The target was a DUF2147 domain-containing protein from Flavobacteriaceae.

Target sequence: MNSKVLMPFVCLLFFVQAYAQQGTIFGKWKTIDDETGEAKSTVEIYKKGDAVYGKVVAITDVTRQDEVCNKCEGNEKNTPVIGLDIIKNLKEDDGEYKGGTIFDPEKGKKYTAKIWLDEEDASILHVRGYIAFFYRTQDWIRIE

Starting minibinder sequence: MLEELKKLIEKADKVDAEKDFEEFVKVLREIGEMSAKIANKNFGFDTGSPEQRKEREAFIKKQAGEPKEEAMKTLNGVLEEFEKRQ

Co-folded model of the target and the binder:
């Protein structure tokens, strides 16, 4: 057994790893305020059953680490913002993730949501919130 | 501004779209403008961008081309979207 047999296996493993790291919405993302360009928080996008969720895992402002969601409703009211699912129930549809919601805990506003990776740069996540046919899009940046 | 939007939708419902089509379209544009103000002021959306203006104009043209009953269902749906998110 010589180096020729080992090289094909290494190439195959490399392709699998590279593909798995690129082209996924799952992982941690720095949320960027589209008006100021300031990083506000870190959100982890993850799968729960057949749906996609996003949980606040960090807040950039060191003075707000113990913040609670006083504008949440139901059983989330007055629970910590860190640990809160602000993206809920997205479903994959043709490379986009939609049919769910995004919640802004600062404003207490909920929007219909769509998220998708930038076509050219998988480190950029487009996050769009809707009310009726009006929308706003933020670009979130992958944390390595 | 939700009350103003509701009154404009009621105004559209009173217009005979077949006899007064120009007036119906005019009221649809007023609804589009008020909806854009609500989206901007209450939800922070940039409704003045070229993309948002194009979407609003396409919406108006679509409602003007639908049977009035279908247009009214859509317009009331826009109001409900704003109301449930207040």
């Amino acid at each position: 057994m010589n180096s020729k047999v080992l090289m094909p296996f290494v190439c195959l493993l490399f392709f699998v790893q590279a593909y798995a790291q690129q082209g996924t919405i799952f992982g941690k993302w720095k949320t960027i305020d589209d008006e100021t360009g300031e990083a506000k928080s870190t959100v982890e996008i993850y799968k729960k059953g057949d749906a996609v969720y996003g949980k606040v895992v960090a807040i950039t402002d060191v003075t707000r680490q113990d913040e609670v969601c006083n504008k949440c409703e139901g059983n989330e009211k007055n629970t910590p913002v860190i640990g809160l699912d602000i993206i809920k129930n997205l479903k994959e549809d043709d490379g986009e993730y939609k049919g769910g919601t995004i919640f802004d805990p600062e404003k207490g506003k909920k929007y219909t949501a769509k998220i998708w990776l930038d076509e050219e740069d998988a480190s950029i996540l487009h996050v769009r919130g809707y009310i009726a046919f009006f929308y706003r899009t933020q670009d979130w940046i992958r944390i390595e | 501004m939700l009350e103003e939007l509701k009154k404009l939708i009621e105004k559209a419902d009173k217009v005979d779209a077949e006899k007064d089509f120009e007036e119906f379209v005019k009221v649809l544009r007023e609804i589009g403008e008020m909806s854009a103000k609500i989206a901007n002021k209450n939800f922070g959306f940039d409704t003045g961008s070229p993309e948002q203006r194009k979407e609003r104009e396409a919406f108006i043209k679509k409602q003007a081309g639908e049977p009035k009953e279908e247009a009214m269902k859509t317009l009331n749906g826009v109001l409900e979207e704003f109301e449930k998110r207040q």

All structures and binding outcomes here were predicted by computer rather than measured.

## Mutant 1: position 59

Predicted affinity with tyrosine in place of Phe59 turned out lower than for the starting design, the first template. Phe59, in the binder's third helix, had rested against target Phe133, whereas the mutant could not be placed reliably on the target. The added hydroxyl may have suited this nonpolar contact poorly.

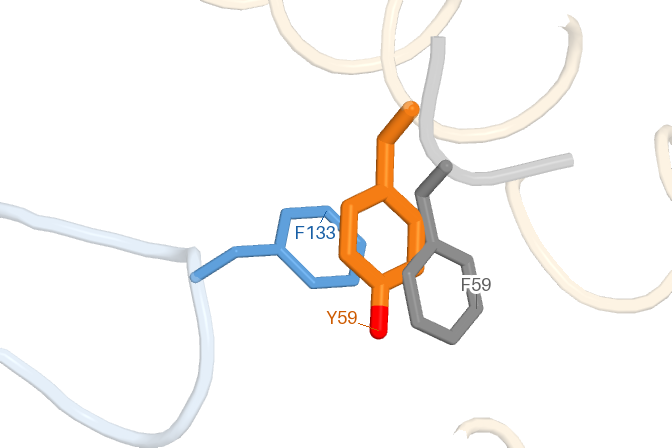
Tyrosine (orange) in place of binder Phe59 (gray), with target Phe133 (blue). Throughout, dashed lines are the polar contacts of just the one model drawn; the text goes by what most predictions agree on, which may be fewer bonds.

## Mutant 2: positions 45 and 59

The mutant with valine in place of Phe45 and alanine in place of Phe59 was modelled as equivalent to the template, which was retained. Phe45, in a binder loop, had touched target Tyr111, Tyr130, Ile131, Phe134, Tyr135 and Arg136. Valine reached only Phe134 and Tyr135, and alanine lost target Phe133. New hydrogen bonds, from the binder's Phe43 backbone to target Tyr111 and from binder Glu55 to target Tyr135, may have compensated.

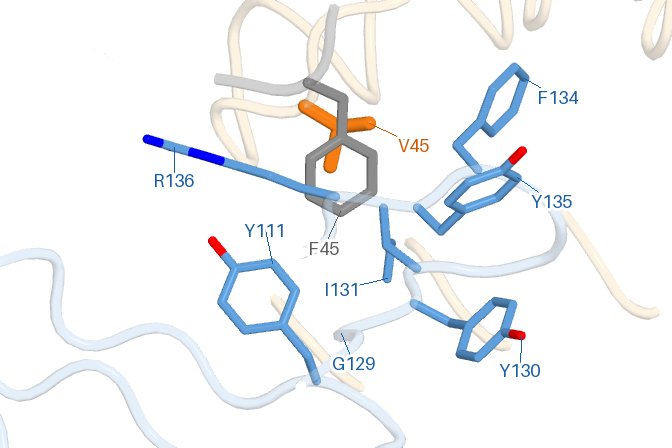
Valine in place of binder Phe45, with target Tyr111, Ile131, Phe134 and Tyr135.

## Mutant 3: position 45

Against the template, histidine in place of Phe45 likely lost on predicted binding. No dependable bound arrangement emerged. Histidine's ring is more polar than phenylalanine's, and probably matched the largely hydrophobic target strands less well.

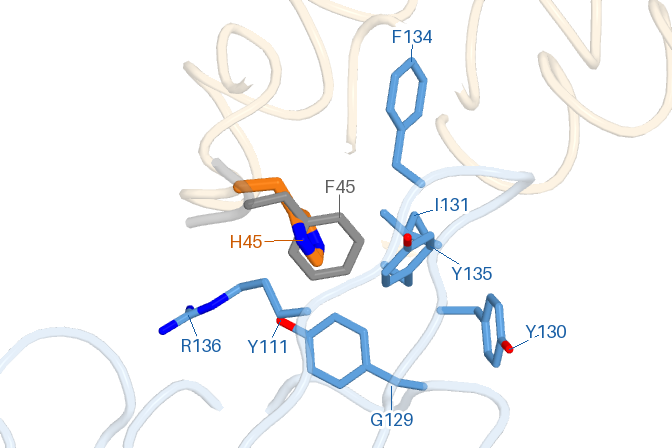
Histidine in place of binder Phe45, with target Tyr111, Ile131, Phe134 and Tyr135.

## Mutant 4: position 45

Proline in place of Phe45 was computed to be affinity-reducing, and the binder's placement was again uncertain. Proline restricts the backbone and removes its amide hydrogen, so it may have distorted the loop facing the target strands.

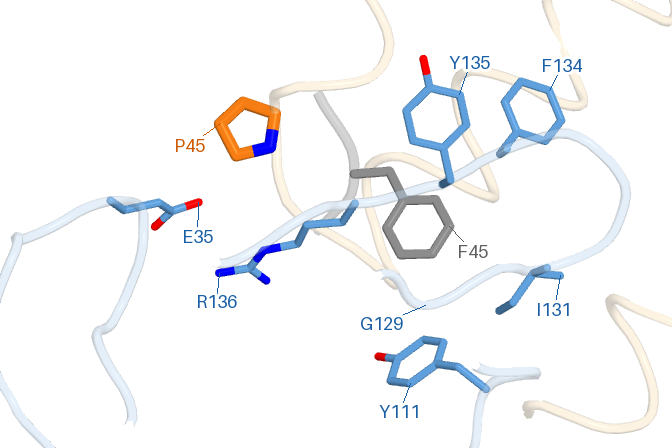
Proline in place of binder Phe45, overlaid on the template's pose, with target Tyr111, Ile131, Phe134 and Tyr135.

## Mutant 5: position 52

All told, the mutant with valine in place of Gln52 was predicted to bind much like the template, and was not kept. Gln52, in the binder's third helix, had lain against target Tyr135 and hydrogen-bonded to its backbone. Valine cannot make that bond and leaned on target Phe134 instead, perhaps offsetting the loss with nonpolar contact.

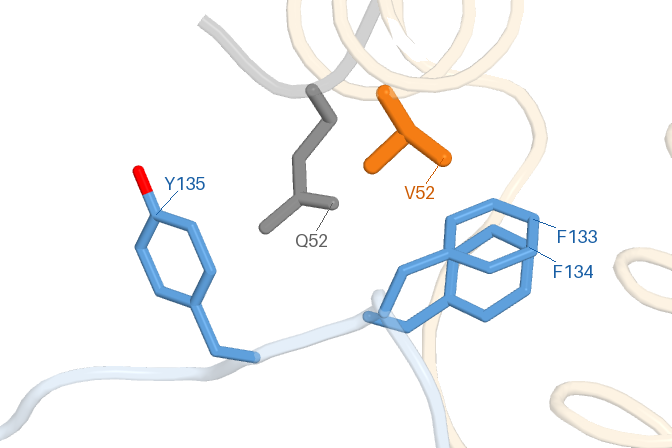
Valine in place of binder Gln52, with target Phe133, Phe134 and Tyr135.

## Mutant 6: position 86

Tyrosine in place of Gln86, at the binder's C-terminus, had a roughly neutral influence on modelled binding. Both side chains only grazed target Lys109, so the ring apparently added little. The template stayed as it was.

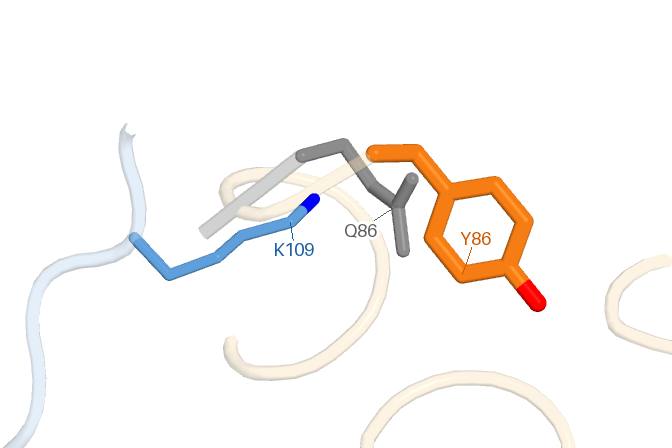
Tyrosine in place of binder Gln86, with target Lys109.

## Mutant 7: position 39

Computed affinity with leucine in place of Ala39 turned out far lower. Ala39, in the binder's second helix, had sat against target Phe134, and the mutant gave no trustworthy complex. A space that fitted a methyl group probably could not hold leucine.

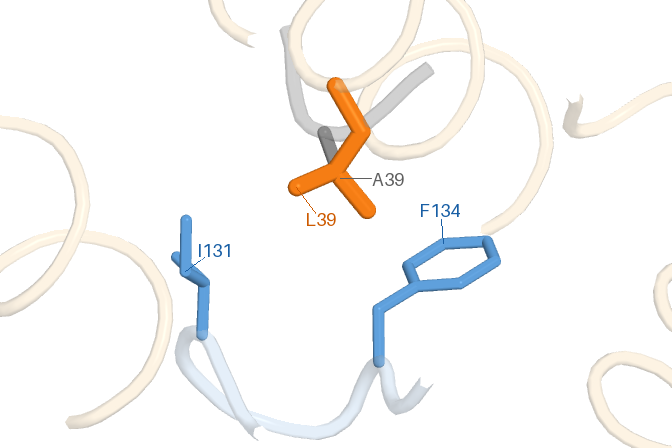
Leucine in place of binder Ala39, with target Ile131 and Phe134.

## Mutant 8: position 52

The mutant with asparagine in place of Gln52, set against the template, was a far stronger predicted binder and became the new template. Shorter by one methylene, asparagine kept the hydrogen bond to the backbone of target Tyr135 while resting against target Phe134. Valine had offered only the packing, so combining the two may explain the gain.

Among other shifts, binder Ser35 moved from target Phe134 to Phe133, binder Val78 also reached that ring, and binder Phe45 picked up target Gly129.

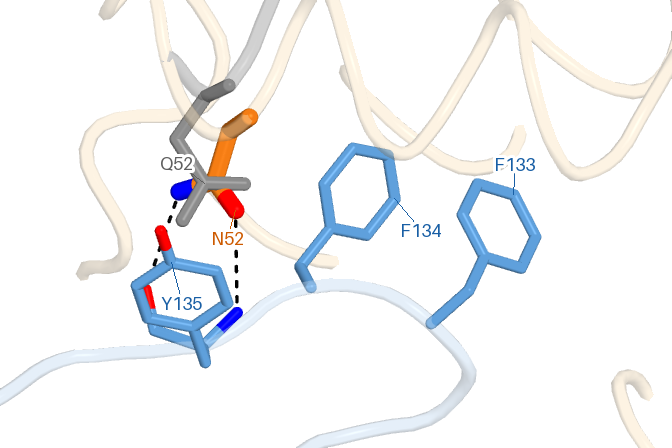
Asparagine in place of binder Gln52, with target Phe133, Phe134 and Tyr135.

## Mutant 9: positions 35 and 43

Against the new template, alanine in place of Ser35 with isoleucine in place of Phe43 likely lost heavily on computed binding. In the binder's second helix, Ser35 had met target Phe133, and Phe43 had covered target Lys109 and Ile131. The mutant had no well-defined placement. Losing the ring or the hydroxyl could have mattered, but their effects were not separated.

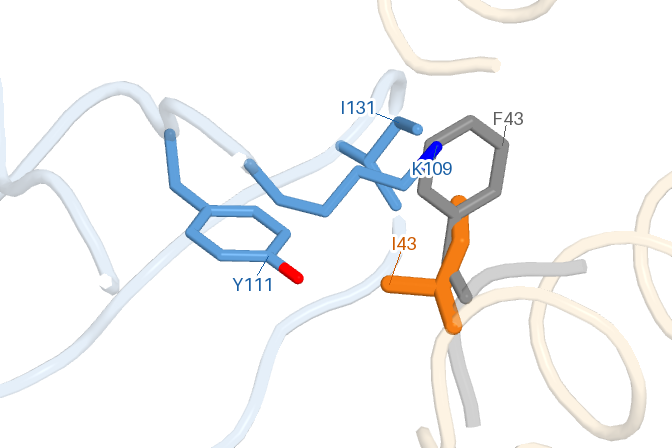
Isoleucine in place of binder Phe43, with target Lys109, Tyr111 and Ile131.

## Mutant 10: positions 55 and 59

Methionine in place of Glu55 with leucine in place of Phe59 was predicted to be strongly affinity-reducing. In the binder's third helix, methionine kept glutamate's contact with target Tyr135 and added target Phe133, which leucine also still touched. The contacts therefore did not explain the loss.

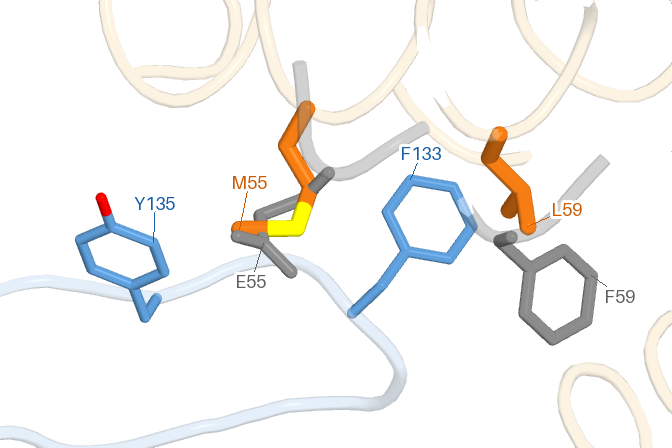
Methionine and leucine in place of binder Glu55 and Phe59, with target Phe133 and Tyr135.

## Mutant 11: position 47

All told, the mutant with tryptophan in place of Thr47 was expected to bind far more weakly. Thr47, in the binder loop, had nestled against target Phe134. Tryptophan found no lasting partner, and binder Phe45 lost target Gly129, suggesting that the bulky indole disturbed the loop's fit.

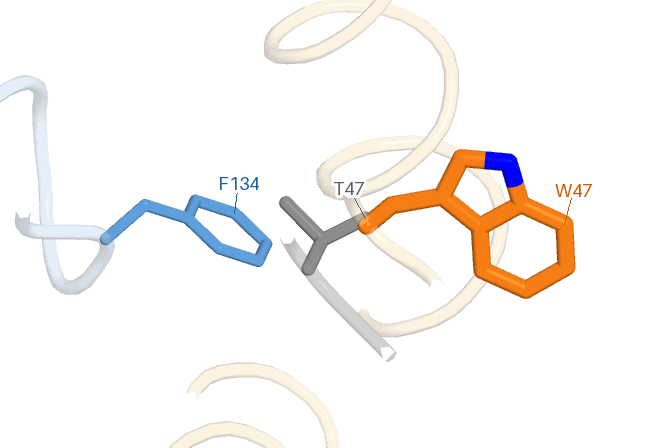
Tryptophan in place of binder Thr47, with target Phe134.

## Mutant 12: positions 55 and 86

Serine in place of Glu55 with aspartate in place of Gln86 favored predicted binding, and both joined Asn52 in the template. Where glutamate had lain against target Tyr135, the short serine hydrogen-bonded to the backbone of target Phe133. Negatively charged aspartate formed a salt bridge with target Lys109, which glutamine had merely brushed. Either substitution, or both, could have supplied the gain.

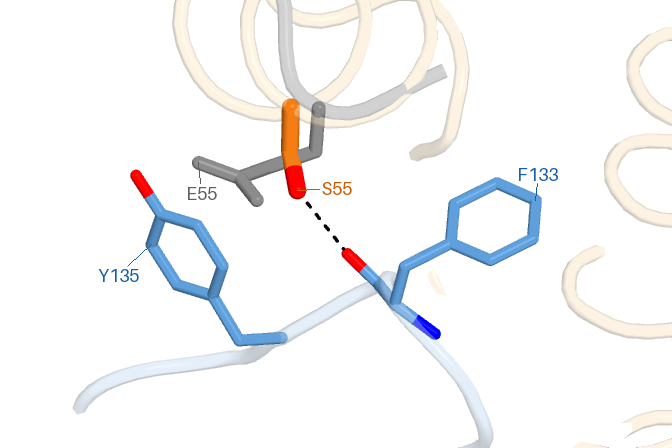
Serine in place of binder Glu55, with target Phe133 and Tyr135.

## Mutant 13: positions 59 and 82

Modelled affinity with isoleucine in place of Phe59 and leucine in place of Phe82 turned out far lower. Isoleucine still met target Phe133, although binder Ser35 no longer did. Phe82, in the binder's fourth helix, had pressed against target Ile131 and Ala132, whereas leucine scarcely reached Ile131. Thinner hydrophobic packing was a plausible cause, though neither substitution could be blamed alone.

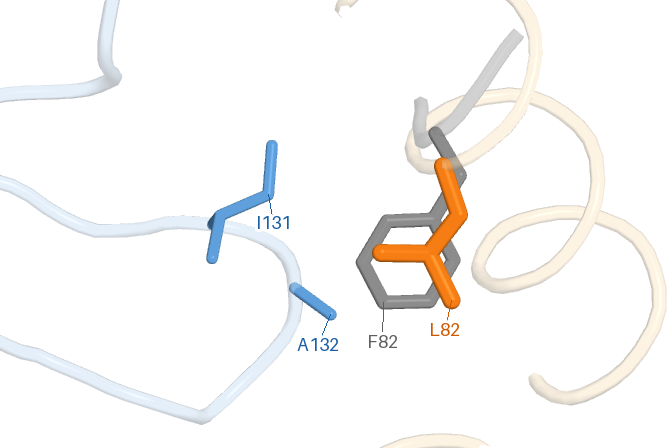
Leucine in place of binder Phe82, with target Ile131 and Ala132.

## Mutant 14: positions 43 and 47

The mutant with leucine in place of Phe43 and methionine in place of Thr47 was a far weaker predicted binder than the template. Leucine retained target Lys109 and Ile131, and methionine retained target Phe134. However, binder Phe45, Arg56 and Glu81 parted from target Gly129, Phe134 and Ile131, respectively, so the pair may have loosened the surrounding fit.

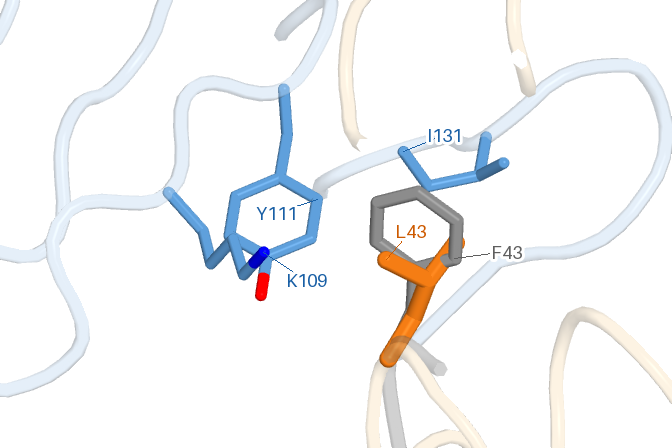
Leucine in place of binder Phe43, with target Lys109, Tyr111 and Ile131.

## Mutant 15: position 45

Against the template, isoleucine in place of Phe45 likely won on computed binding, and it was carried forward. Of the ring's broad footprint on the target, isoleucine kept only Tyr135. Yet the binder's Phe43 backbone gained a hydrogen bond to target Tyr111, and binder Arg85 gained one to target Thr112. The Tyr111 bond had also appeared in the mutant containing Val45, suggesting that a compact, branched, nonpolar residue let the neighboring backbone settle against the target.

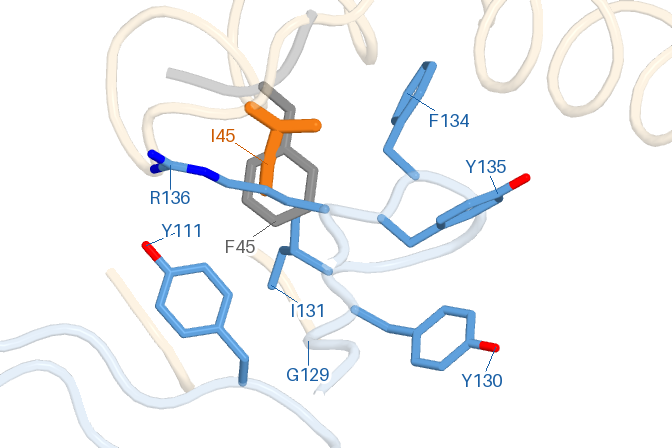
Isoleucine in place of binder Phe45, with target Tyr111, Ile131, Phe134 and Tyr135.

## Mutant 16: positions 55 and 82

Threonine in place of Ser55 with proline in place of Phe82 was computed to be sharply affinity-reducing, leaving no credible bound arrangement. Proline removed the ring lying on target Ile131 and Ala132 and may have disrupted the binder's fourth helix. Threonine's extra methyl might also have hindered the hydrogen bond to the backbone of target Phe133.

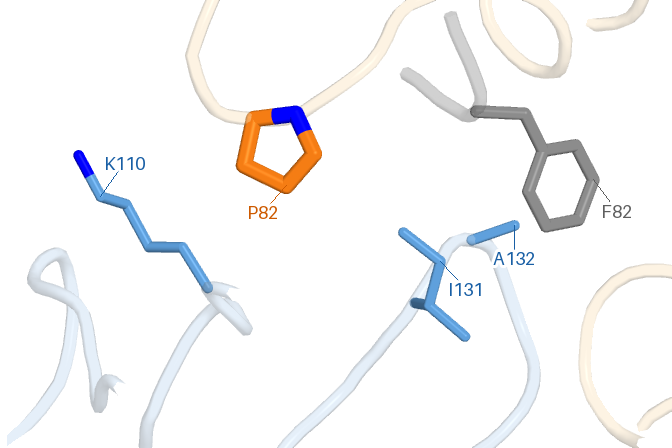
Proline in place of binder Phe82, overlaid on the template's pose, with target Lys110, Ile131 and Ala132.

## Mutant 17: positions 81 and 82

All told, the mutant with isoleucine in place of Glu81 and methionine in place of Phe82 was predicted to bind about as well as the template, and was not adopted. Isoleucine gave up glutamate's contact with target Ile131 and its hydrogen bond to the backbone of target Ala132, while methionine held only Ile131. Binder Ile45 gained target Ile131 and Phe134, possibly balancing the losses.

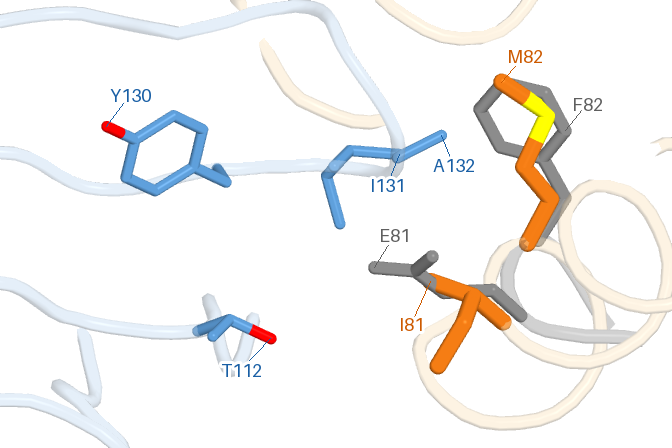
Isoleucine and methionine in place of binder Glu81 and Phe82, with target Thr112, Tyr130, Ile131 and Ala132.

## What the predictions favored

The best design was mutant 15, which carried Ile45, Asn52, Ser55 and Asp86. Its interface was confidently modelled, and its predicted binding was far better than that of the starting design.

Final sequence: MLEELKKLIEKADKVDAEKDFEEFVKVLREIGEMSAKIANKNFGIDTGSPENRKSREAFIKKQAGEPKEEAMKTLNGVLEEFEKRD

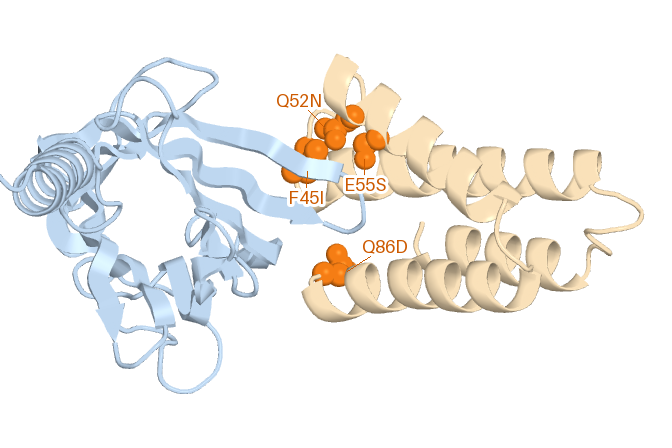
The final complex, with the target pale blue, the binder pale orange and the side chains that differ from the start as orange spheres.

The predictions favored a binder that enclosed the target's hydrophobic stretch from Ile131 to Tyr135. Small binder residues, Ala36, Ala39 and Thr47, accommodated target Phe134. Binder Phe43 and Phe82 covered target Ile131, while binder Phe59 and Val78 met target Phe133. At binder position 45, branched, nonpolar isoleucine was preferred to phenylalanine despite touching less of the target.

Around this core, the predictions favored short polar side chains that reached the target backbone, most clearly binder Asn52. Binder Ser55 made such a bond too, and was favored jointly with acidic Asp86, which faced target Lys109.

They disfavored bulk at binder positions 39 and 47, histidine or proline at 45, and tyrosine at 59. Most paired substitutions that removed binder Phe43, Phe59 or Phe82 also fared badly. Those rings were the safer choice, although ties involving Ala59 and Met82 suggested that the latter two rings were not indispensable.